The target is a type II toxin-antitoxin system RelE/ParE family toxin from Planctomycetota.

Target sequence: MSLRLVILPRAELDVAAIFNYIHERNAKGALDWLTAFEVASTKTVNFPESYSLAPEDLSLNRQVRQFFFRTRKGHMYRGLFVVVGDELRVLRVRGKGQPPLAEDELDDSE

Starting minibinder: DEEMTEDELQELVSDFARRFARADDDDDDEDVADAIESFIDVLEDAAEANAGNRNILYTIKFFIKFLRIALRKLRRR

Predicted structure:
């Protein structure tokens, strides 16, 4: 019934990079960020169609959707995902202000 | 059954965040390390209890992975 959540390797690297960046400045902030990511990503499997298509999908038409999350300090991040079969695959994690990803930055696990 | 729901996992993670926010204002690399170890123990127990729920188990193991990375960084200093 429910989809399986899969965090793909590129998304895991994104999480690691952001976590380490924040941790160098504020260990408590990094944990807060990781917690926000975990909560948001686990919720996506319930109603994935309720999440908006990512701007990247306008040129890809692969049904790439996004979920948003933020730390208590107000910085916004988003995770990009697709549903493939019975899997919800998180492709990438980015800060809100970063430019849209290119197609090859989203192809890791089709 | 006694499987944890996504809402219960969110509550567990939120409880950790709240306890961590109550730690001393300053620094406390050691206090942060102690909190991380304690939470990893809680998460490991939750993983055992939820071995039959793939999404919950996956999420817990993913979180533990990053918590252990943070712990190593704090203690290699």
């Amino acid at each position: 019934m429910s989809l399986r959540l899969v965090i793909l390797p590129r998304a895991e690297l994104d999480v690691a990079a952001i976590f380490n960046y924040i941790h160098e400045r504020n260990a408590k902030g990094a944990l807060d960020w990781l917690t926000a990511f975990e909560v948001a990503s686990t919720k996506t499997v319930n109603f994935p169609e309720s999440y908006s298509l990512a701007p990247e999908d306008l040129s890809l038409n692969r049904q790439v959707r996004q979920f948003f999350f933020r730390t208590r300090k107000g910085h916004m991040y988003r995770g990009l995902f697709v549903v493939v079969g019975d899997e919800l695959r998180v492709l990438r994690v980015r800060g809100k202000g970063q430019p849209p990803l290119a197609e090859d930055e989203l192809d890791d696990s089709e | 059954d006694e499987e944890m729901t996504e809402d219960e996992l969110q509550e567990l993670v939120s409880d950790f965040a709240r306890r961590f926010a109550r730690a001393d204002d300053d620094d406390d690399d050691e206090d942060v390390a102690d909190a991380i170890e304690s939470f990893i123990d809680v998460l490991e127990d939750a993983a055992e209890a939820n071995a039959g729920n793939r999404n919950i188990l996956y999420t817990i193991k993913f979180f533990i992975k990053f918590l252990r990375i943070a712990l190593r960084k704090l203690r290699r200093r």

Every structure and outcome here reflects a computer prediction of the interface, and none was measured in a laboratory.

The first mutant carried Phe66Glu in the binder's third helix, where the phenylalanine lay against the target's Val15, Ala16 and Leu34. It scored below the starting design, which remained the reference, the best design so far. The mutant could not be placed on the target with confidence, probably because this nonpolar patch offers nothing to repay the cost of stripping water from a carboxylate.

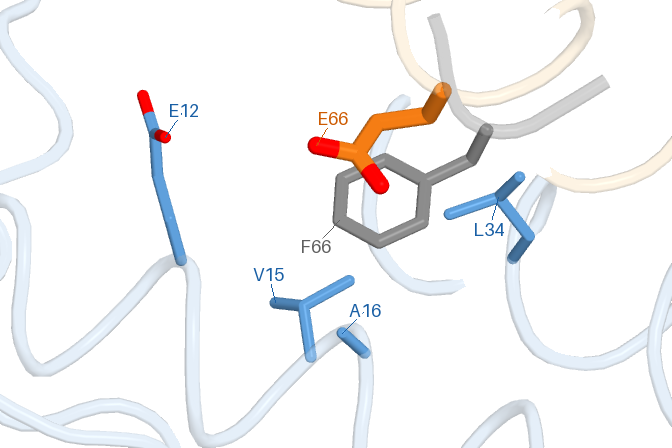
Phe66Glu beside the target's Glu12, Val15, Ala16 and Leu34, with the old side chain gray, the new one orange and target residues blue. These views use one predicted model apiece and draw its polar contacts as dashes; the text goes by what most predictions agree on, which may be fewer bonds.

Val13Leu lengthened a side chain in the binder's first helix that had rested on the target's Thr35. The substitution was predicted to be beneficial, and this mutant became the reference. Leucine met the target's Val39 instead, perhaps a better partner for its nonpolar tip. Contacts also appeared elsewhere, including a hydrogen bond from the binder's Arg54 to the backbone of target Leu5, so the gain may not have been purely local.

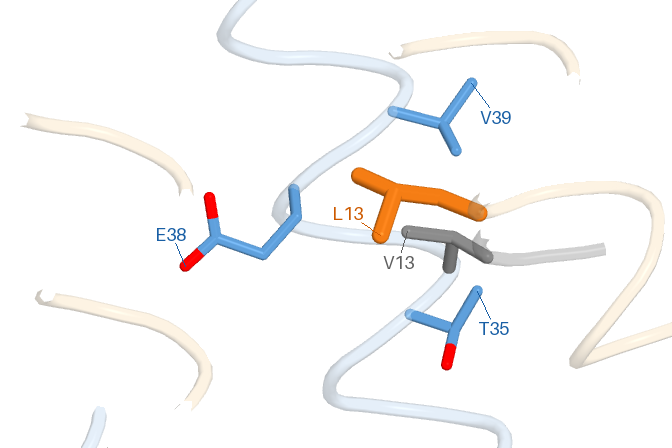
Val13Leu with the target's Thr35, Glu38 and Val39.

Lys65Glu and Lys73Asn were made together in the third helix. Lys65 had formed a salt bridge with the target's Glu12, while Lys73 hydrogen-bonded to target Asn20 and leaned on His23. The pair was computed to be unfavorable and was dropped. Glu65 put a negative charge next to Glu12, and the shorter Asn73 only grazed the lysine's former partners. Repulsion is a plausible cause, but either substitution could have contributed.

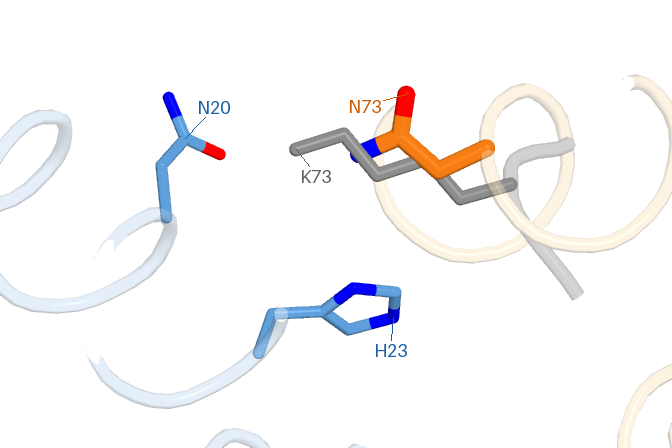
Lys73Asn with the target's Asn20 and His23.

Asp7Asn removed a charge from a first-helix residue that had no lasting contact with the target. It was predicted to be neutral, and the reference stood. Asparagine found no steady partner either, suggesting that this charge mattered little.

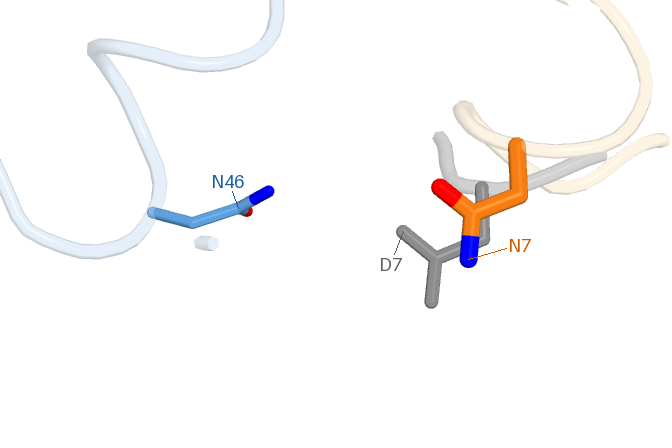
Asp7Asn with the target's Asn46.

Phe63Asp replaced a third-helix ring that sat on the target's Leu34, Thr35 and Glu38. The mutant scored far below the reference and was discarded. Its position on the target became uncertain. Aspartate probably left the leucine uncovered while bringing a like charge toward Glu38.

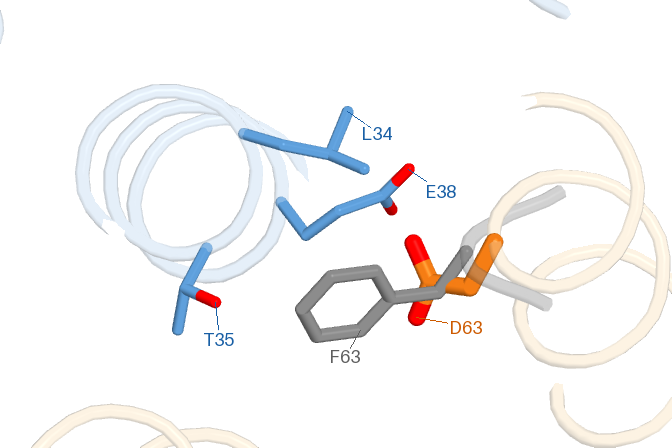
Phe63Asp with the target's Leu34, Thr35 and Glu38.

In the loop after the binder's first helix, Asp24Gly altered a residue with a backbone hydrogen bond to the target's Lys28. The substitution was predicted to be tolerated, without improving on the reference. Glycine kept the bond, as might be expected for an interaction that needs no side chain on the binder.

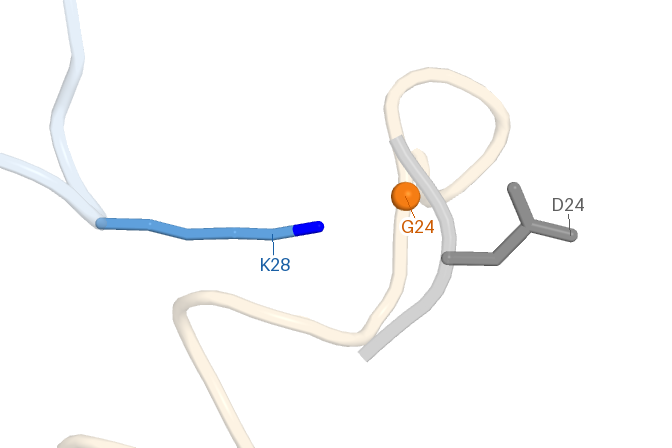
Asp24Gly with the target's Lys28.

Ser14Phe put an aromatic ring in the first helix, where serine had just brushed the target's Val39. This mutant scored level with the reference and was not kept. The ring settled against Val39, but contacts elsewhere faded, including the binder's hydrogen bonds to target Leu5 and Asn20 from Arg54 and Lys73. Gains and losses may have cancelled.

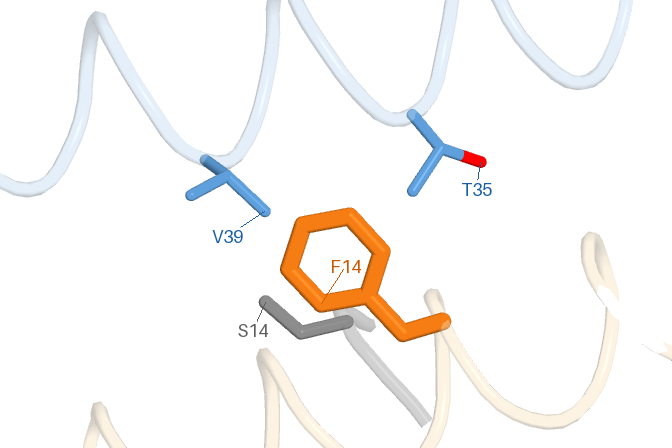
Ser14Phe with the target's Thr35 and Val39.

Gln10Val, in the same helix, replaced a glutamine that hydrogen-bonded to the target's Thr42 and lay along Lys43. It was computed to be favorable and joined Val13Leu in the reference. Valine gave up the hydrogen bond but touched both Val39 and Lys43 of the target. A compact nonpolar group may suit this spot, since lysine has a hydrocarbon stem and a hydrogen bond near the surface must compete with water.

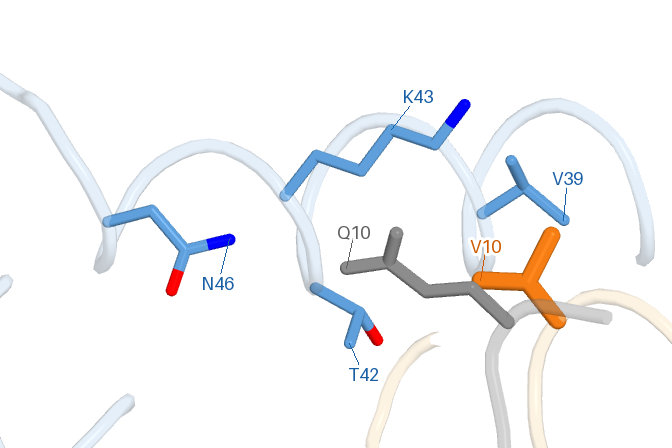
Gln10Val with the target's Val39, Thr42, Lys43 and Asn46.

Asn55Leu changed a third-helix residue that hydrogen-bonded to the backbone of the target's Leu3 and Leu5 and touched Arg4. It was predicted to be highly damaging, so asparagine stayed. Leucine made nonpolar contact with target Leu5 and Val45, but its side chain cannot form hydrogen bonds. The backbone groups along this target strand apparently needed a polar partner more than extra packing.

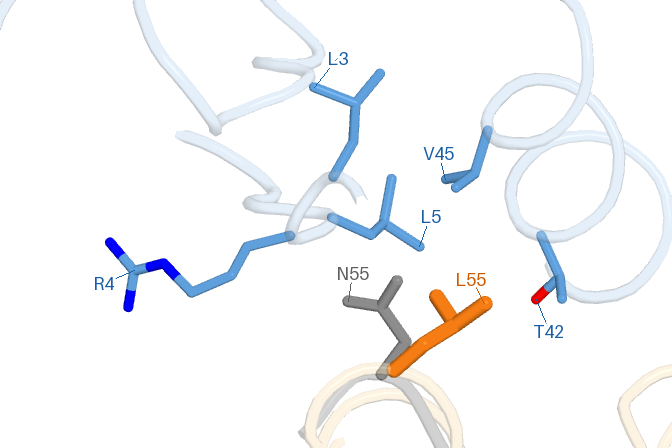
Asn55Leu with the target's Leu3, Arg4, Leu5, Thr42 and Val45.

Phe63Leu and Phe66Met exchanged two third-helix rings for other nonpolar side chains. Phe63 had covered the target's Leu34, Thr35 and Glu38, and Phe66 its Val15, Ala16, Phe19 and Leu34. The double mutant scored far below the reference and was set aside. Leu63 retained only Leu34, while Met66 no longer reached Phe19. Ring size and shape therefore seemed to matter beyond hydrophobicity, although the loss could not be divided between the two sites.

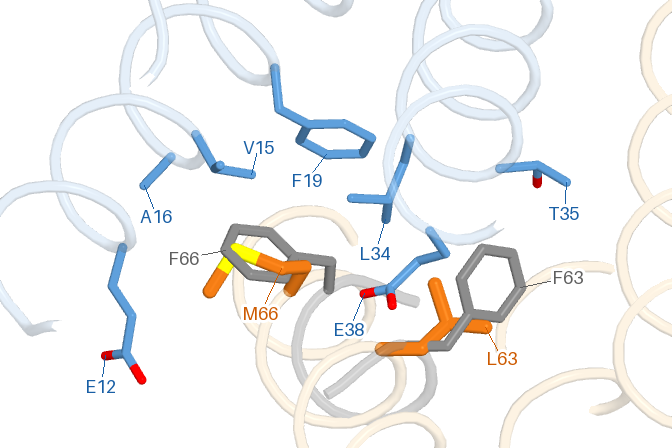
Phe63Leu and Phe66Met with the target's Glu12, Val15, Ala16, Phe19, Leu34, Thr35 and Glu38.

Phe66Arg placed a positive charge where the ring met the target's Val15, Ala16, Phe19 and Leu34. The substitution was predicted to be strongly deleterious and was rejected. No reliable arrangement of the complex emerged. Although the target's Glu12 lay nearby, the patch seemed to resist charge of either sign.

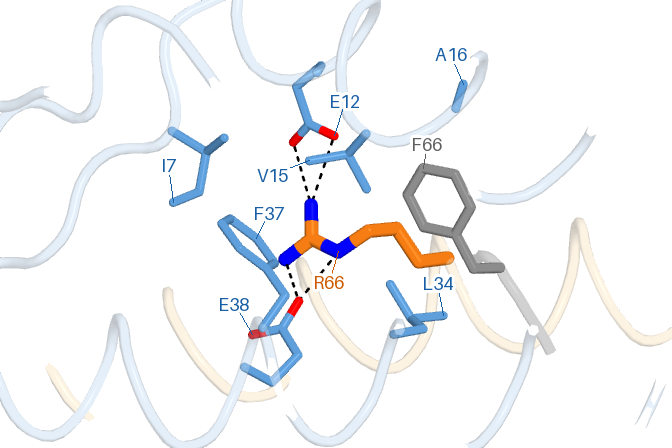
Phe66Arg with the target's Ile7, Glu12, Val15, Ala16, Leu34, Phe37 and Glu38.

Phe20Val in the first helix was combined with Ala23Val in the following loop. Phe20 had pressed against the target's Lys28 and Leu31, whereas Ala23 had no consistent partner. Together they were predicted to be advantageous, and both entered the reference. Val20 kept the ring's partners, and the backbone of Val23 gained a hydrogen bond to Lys28, though the binder's Asp27 lost its salt bridge to that lysine. The loop may have settled into a better fit, but neither substitution was tested alone.

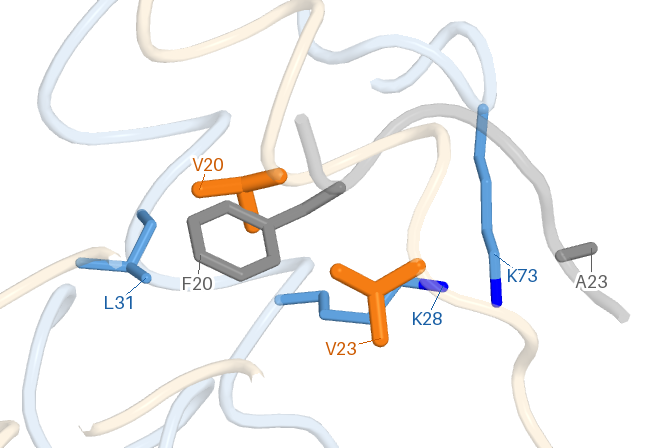
Phe20Val and Ala23Val with the target's Lys28, Leu31 and Lys73.

Asn55Gln and Ala70Met lengthened two third-helix side chains. Asn55 had bonded to the backbone of the target's Leu3 and Leu5, and Ala70 had touched its Phe19. This mutant scored below the reference and went no further. Gln55 kept the bond to Leu5 but lost the one to Leu3, while Met70 spread across target Phe19, His23, Ala27 and Leu31. The missing bond may have outweighed the added packing, or methionine may have crowded the binder's Ile36, which lost touch with Leu31.

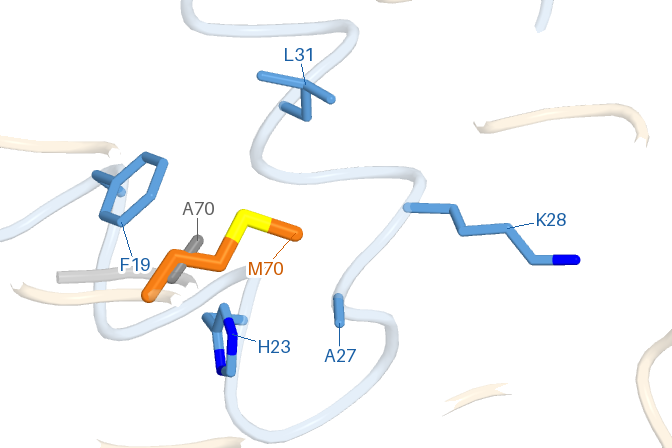
Ala70Met with the target's Phe19, His23, Ala27, Lys28 and Leu31.

Ala21Glu added a negative charge to the first helix, where alanine had only fleeting contact with the target's Lys28 and Arg72. The predicted effect was neutral, leaving the reference unchanged. Glu21 formed a salt bridge with Arg72 and a backbone hydrogen bond to Lys28. Such interactions at the rim may barely repay the loss of water contacts and side-chain freedom.

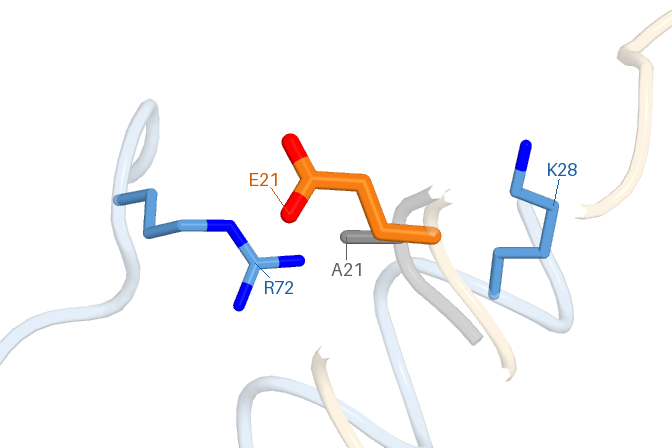
Ala21Glu with the target's Lys28 and Arg72.

Phe66Lys substituted a flexible amine for the ring lying on the target's Val15, Ala16, Phe19 and Leu34. It was computed to be very unfavorable, and phenylalanine was retained. As with glutamate and arginine, the prediction yielded no trustworthy binding mode, reinforcing the inference that this site needs a nonpolar occupant.

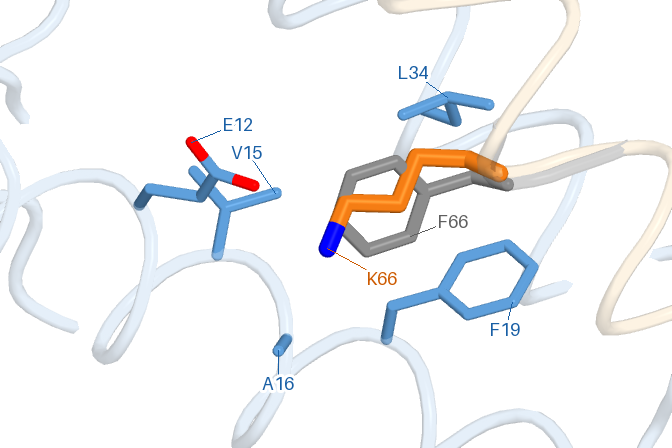
Phe66Lys, with the mutant laid onto the earlier design's pose, beside the target's Glu12, Val15, Ala16, Phe19 and Leu34.

Asp7Asn was next paired with Val32Leu in the binder's second helix. Asp7 still lacked a steady partner, and Val32 touched the target's Lys28. The combination was predicted to be tolerated but brought no gain, and was not adopted. Asn7 remained free, while Leu32 extended to target Ala27 and Leu31 as well. The contacts did not explain why this wider reach earned nothing.

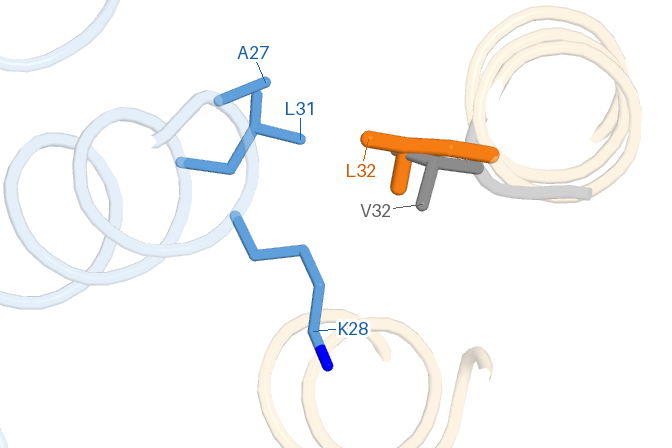
Val32Leu with the target's Ala27, Lys28 and Leu31.

Ile36Trp enlarged a second-helix residue that rested on the target's Leu31. The mutant scored far below the reference, so isoleucine remained. Tryptophan reached target Phe19, His23, Ala27 and Leu31, but other contacts shifted: the binder's Val20 and Val23 lost Lys28, Ala17 moved from Thr35 to Leu31, and Glu6 came close to the like-charged target Glu38. The bulky ring probably pushed the binder out of its earlier seat.

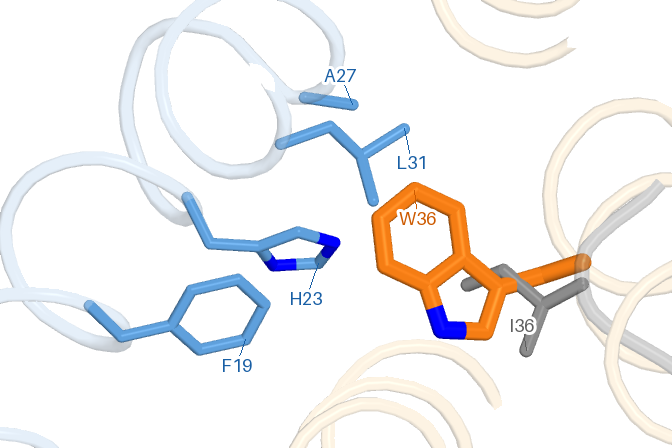
Ile36Trp, with the old binder laid onto the new pose, beside the target's Phe19, His23, Ala27 and Leu31.

Ala17His in the first helix accompanied Tyr58Ser in the third. Ala17 had touched the target's Thr35, while Tyr58 lay along its Leu5, Val6 and Ile7 and hydrogen-bonded to the Ile7 backbone. The pair was predicted to be severely deleterious and was abandoned. His17 kept Thr35 and added a hydrogen bond to the target's Asp32, but Ser58 scarcely reached Leu5. Losing the tyrosine's hold on the strand was the likelier cause, though histidine may have contributed.

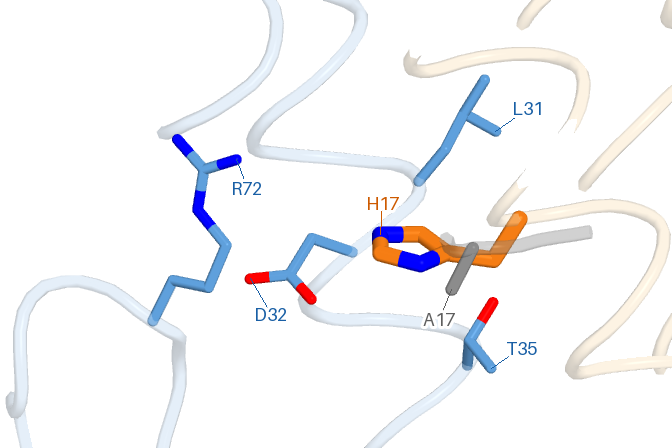
Ala17His with the target's Leu31, Asp32, Thr35 and Arg72.

Lys73Glu reversed the charge of a third-helix residue that leaned on the target's His23. It was predicted to be damaging and was not carried forward. Glutamate still touched His23, and the binder's Ala70 now did too, so the contacts offered no clear explanation.

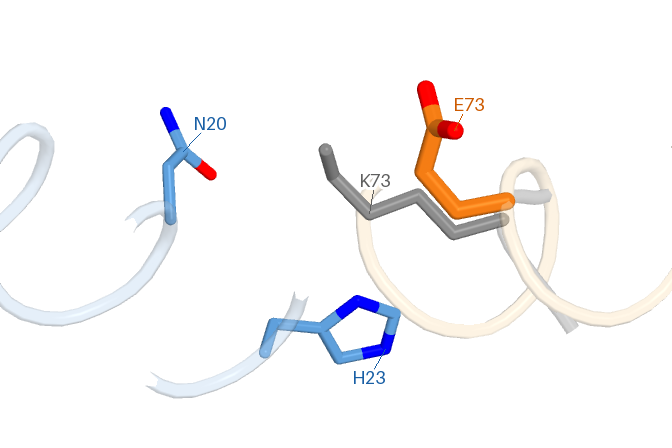
Lys73Glu with the target's Asn20 and His23.

The best design combined Gln10Val, Val13Leu, Phe20Val and Ala23Val. It scored far above the starting design, and its interface was predicted with confidence.

Final sequence: DEEMTEDELVELLSDFARRVARVDDDDDDEDVADAIESFIDVLEDAAEANAGNRNILYTIKFFIKFLRIALRKLRRR

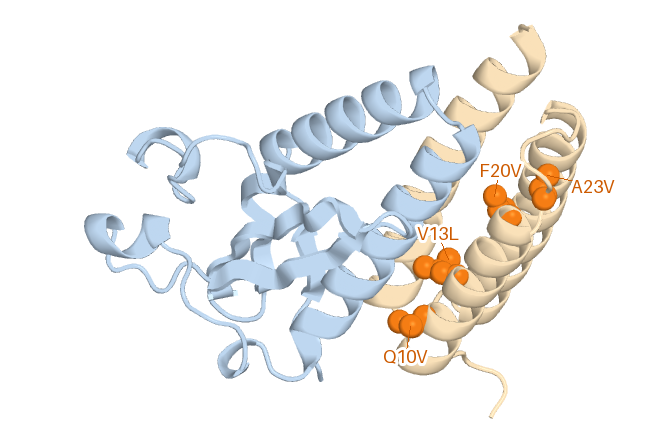
The whole final complex, with the target pale blue, the binder pale orange and side chains that differ from the start as orange spheres.

For this target, the predictions favor a binder with a largely aromatic face on its third helix. Phe66 covers the target's Val15, Ala16, Phe19 and Leu34, and Phe63 covers its Leu34, Thr35 and Glu38. Phe62, never varied, lies against target Ile7, Val15 and Phe37. The target's strand appears to want backbone hydrogen bonds, supplied by the binder's Asn55 and Tyr58. Lysines are favored at binder position 73 and, less certainly, at 65, opposite the target's Glu12.

Around this core, the predictions favor modest nonpolar side chains on the binder: Val10 near the target's Val39 and Lys43, Val20 and Ile36 on its Leu31, and Val23, whose backbone bonds to its Lys28. Leu13 also helped, though it was not among the final design's steady contacts. They disfavor charge at binder position 66, aspartate at 63, shrinking both of those rings together, leucine at 55 and tryptophan at 36. Extra contacts from positions 14, 21 and 32 brought no predicted gain, so a new contact is worth judging by what happens to the rest of the interface.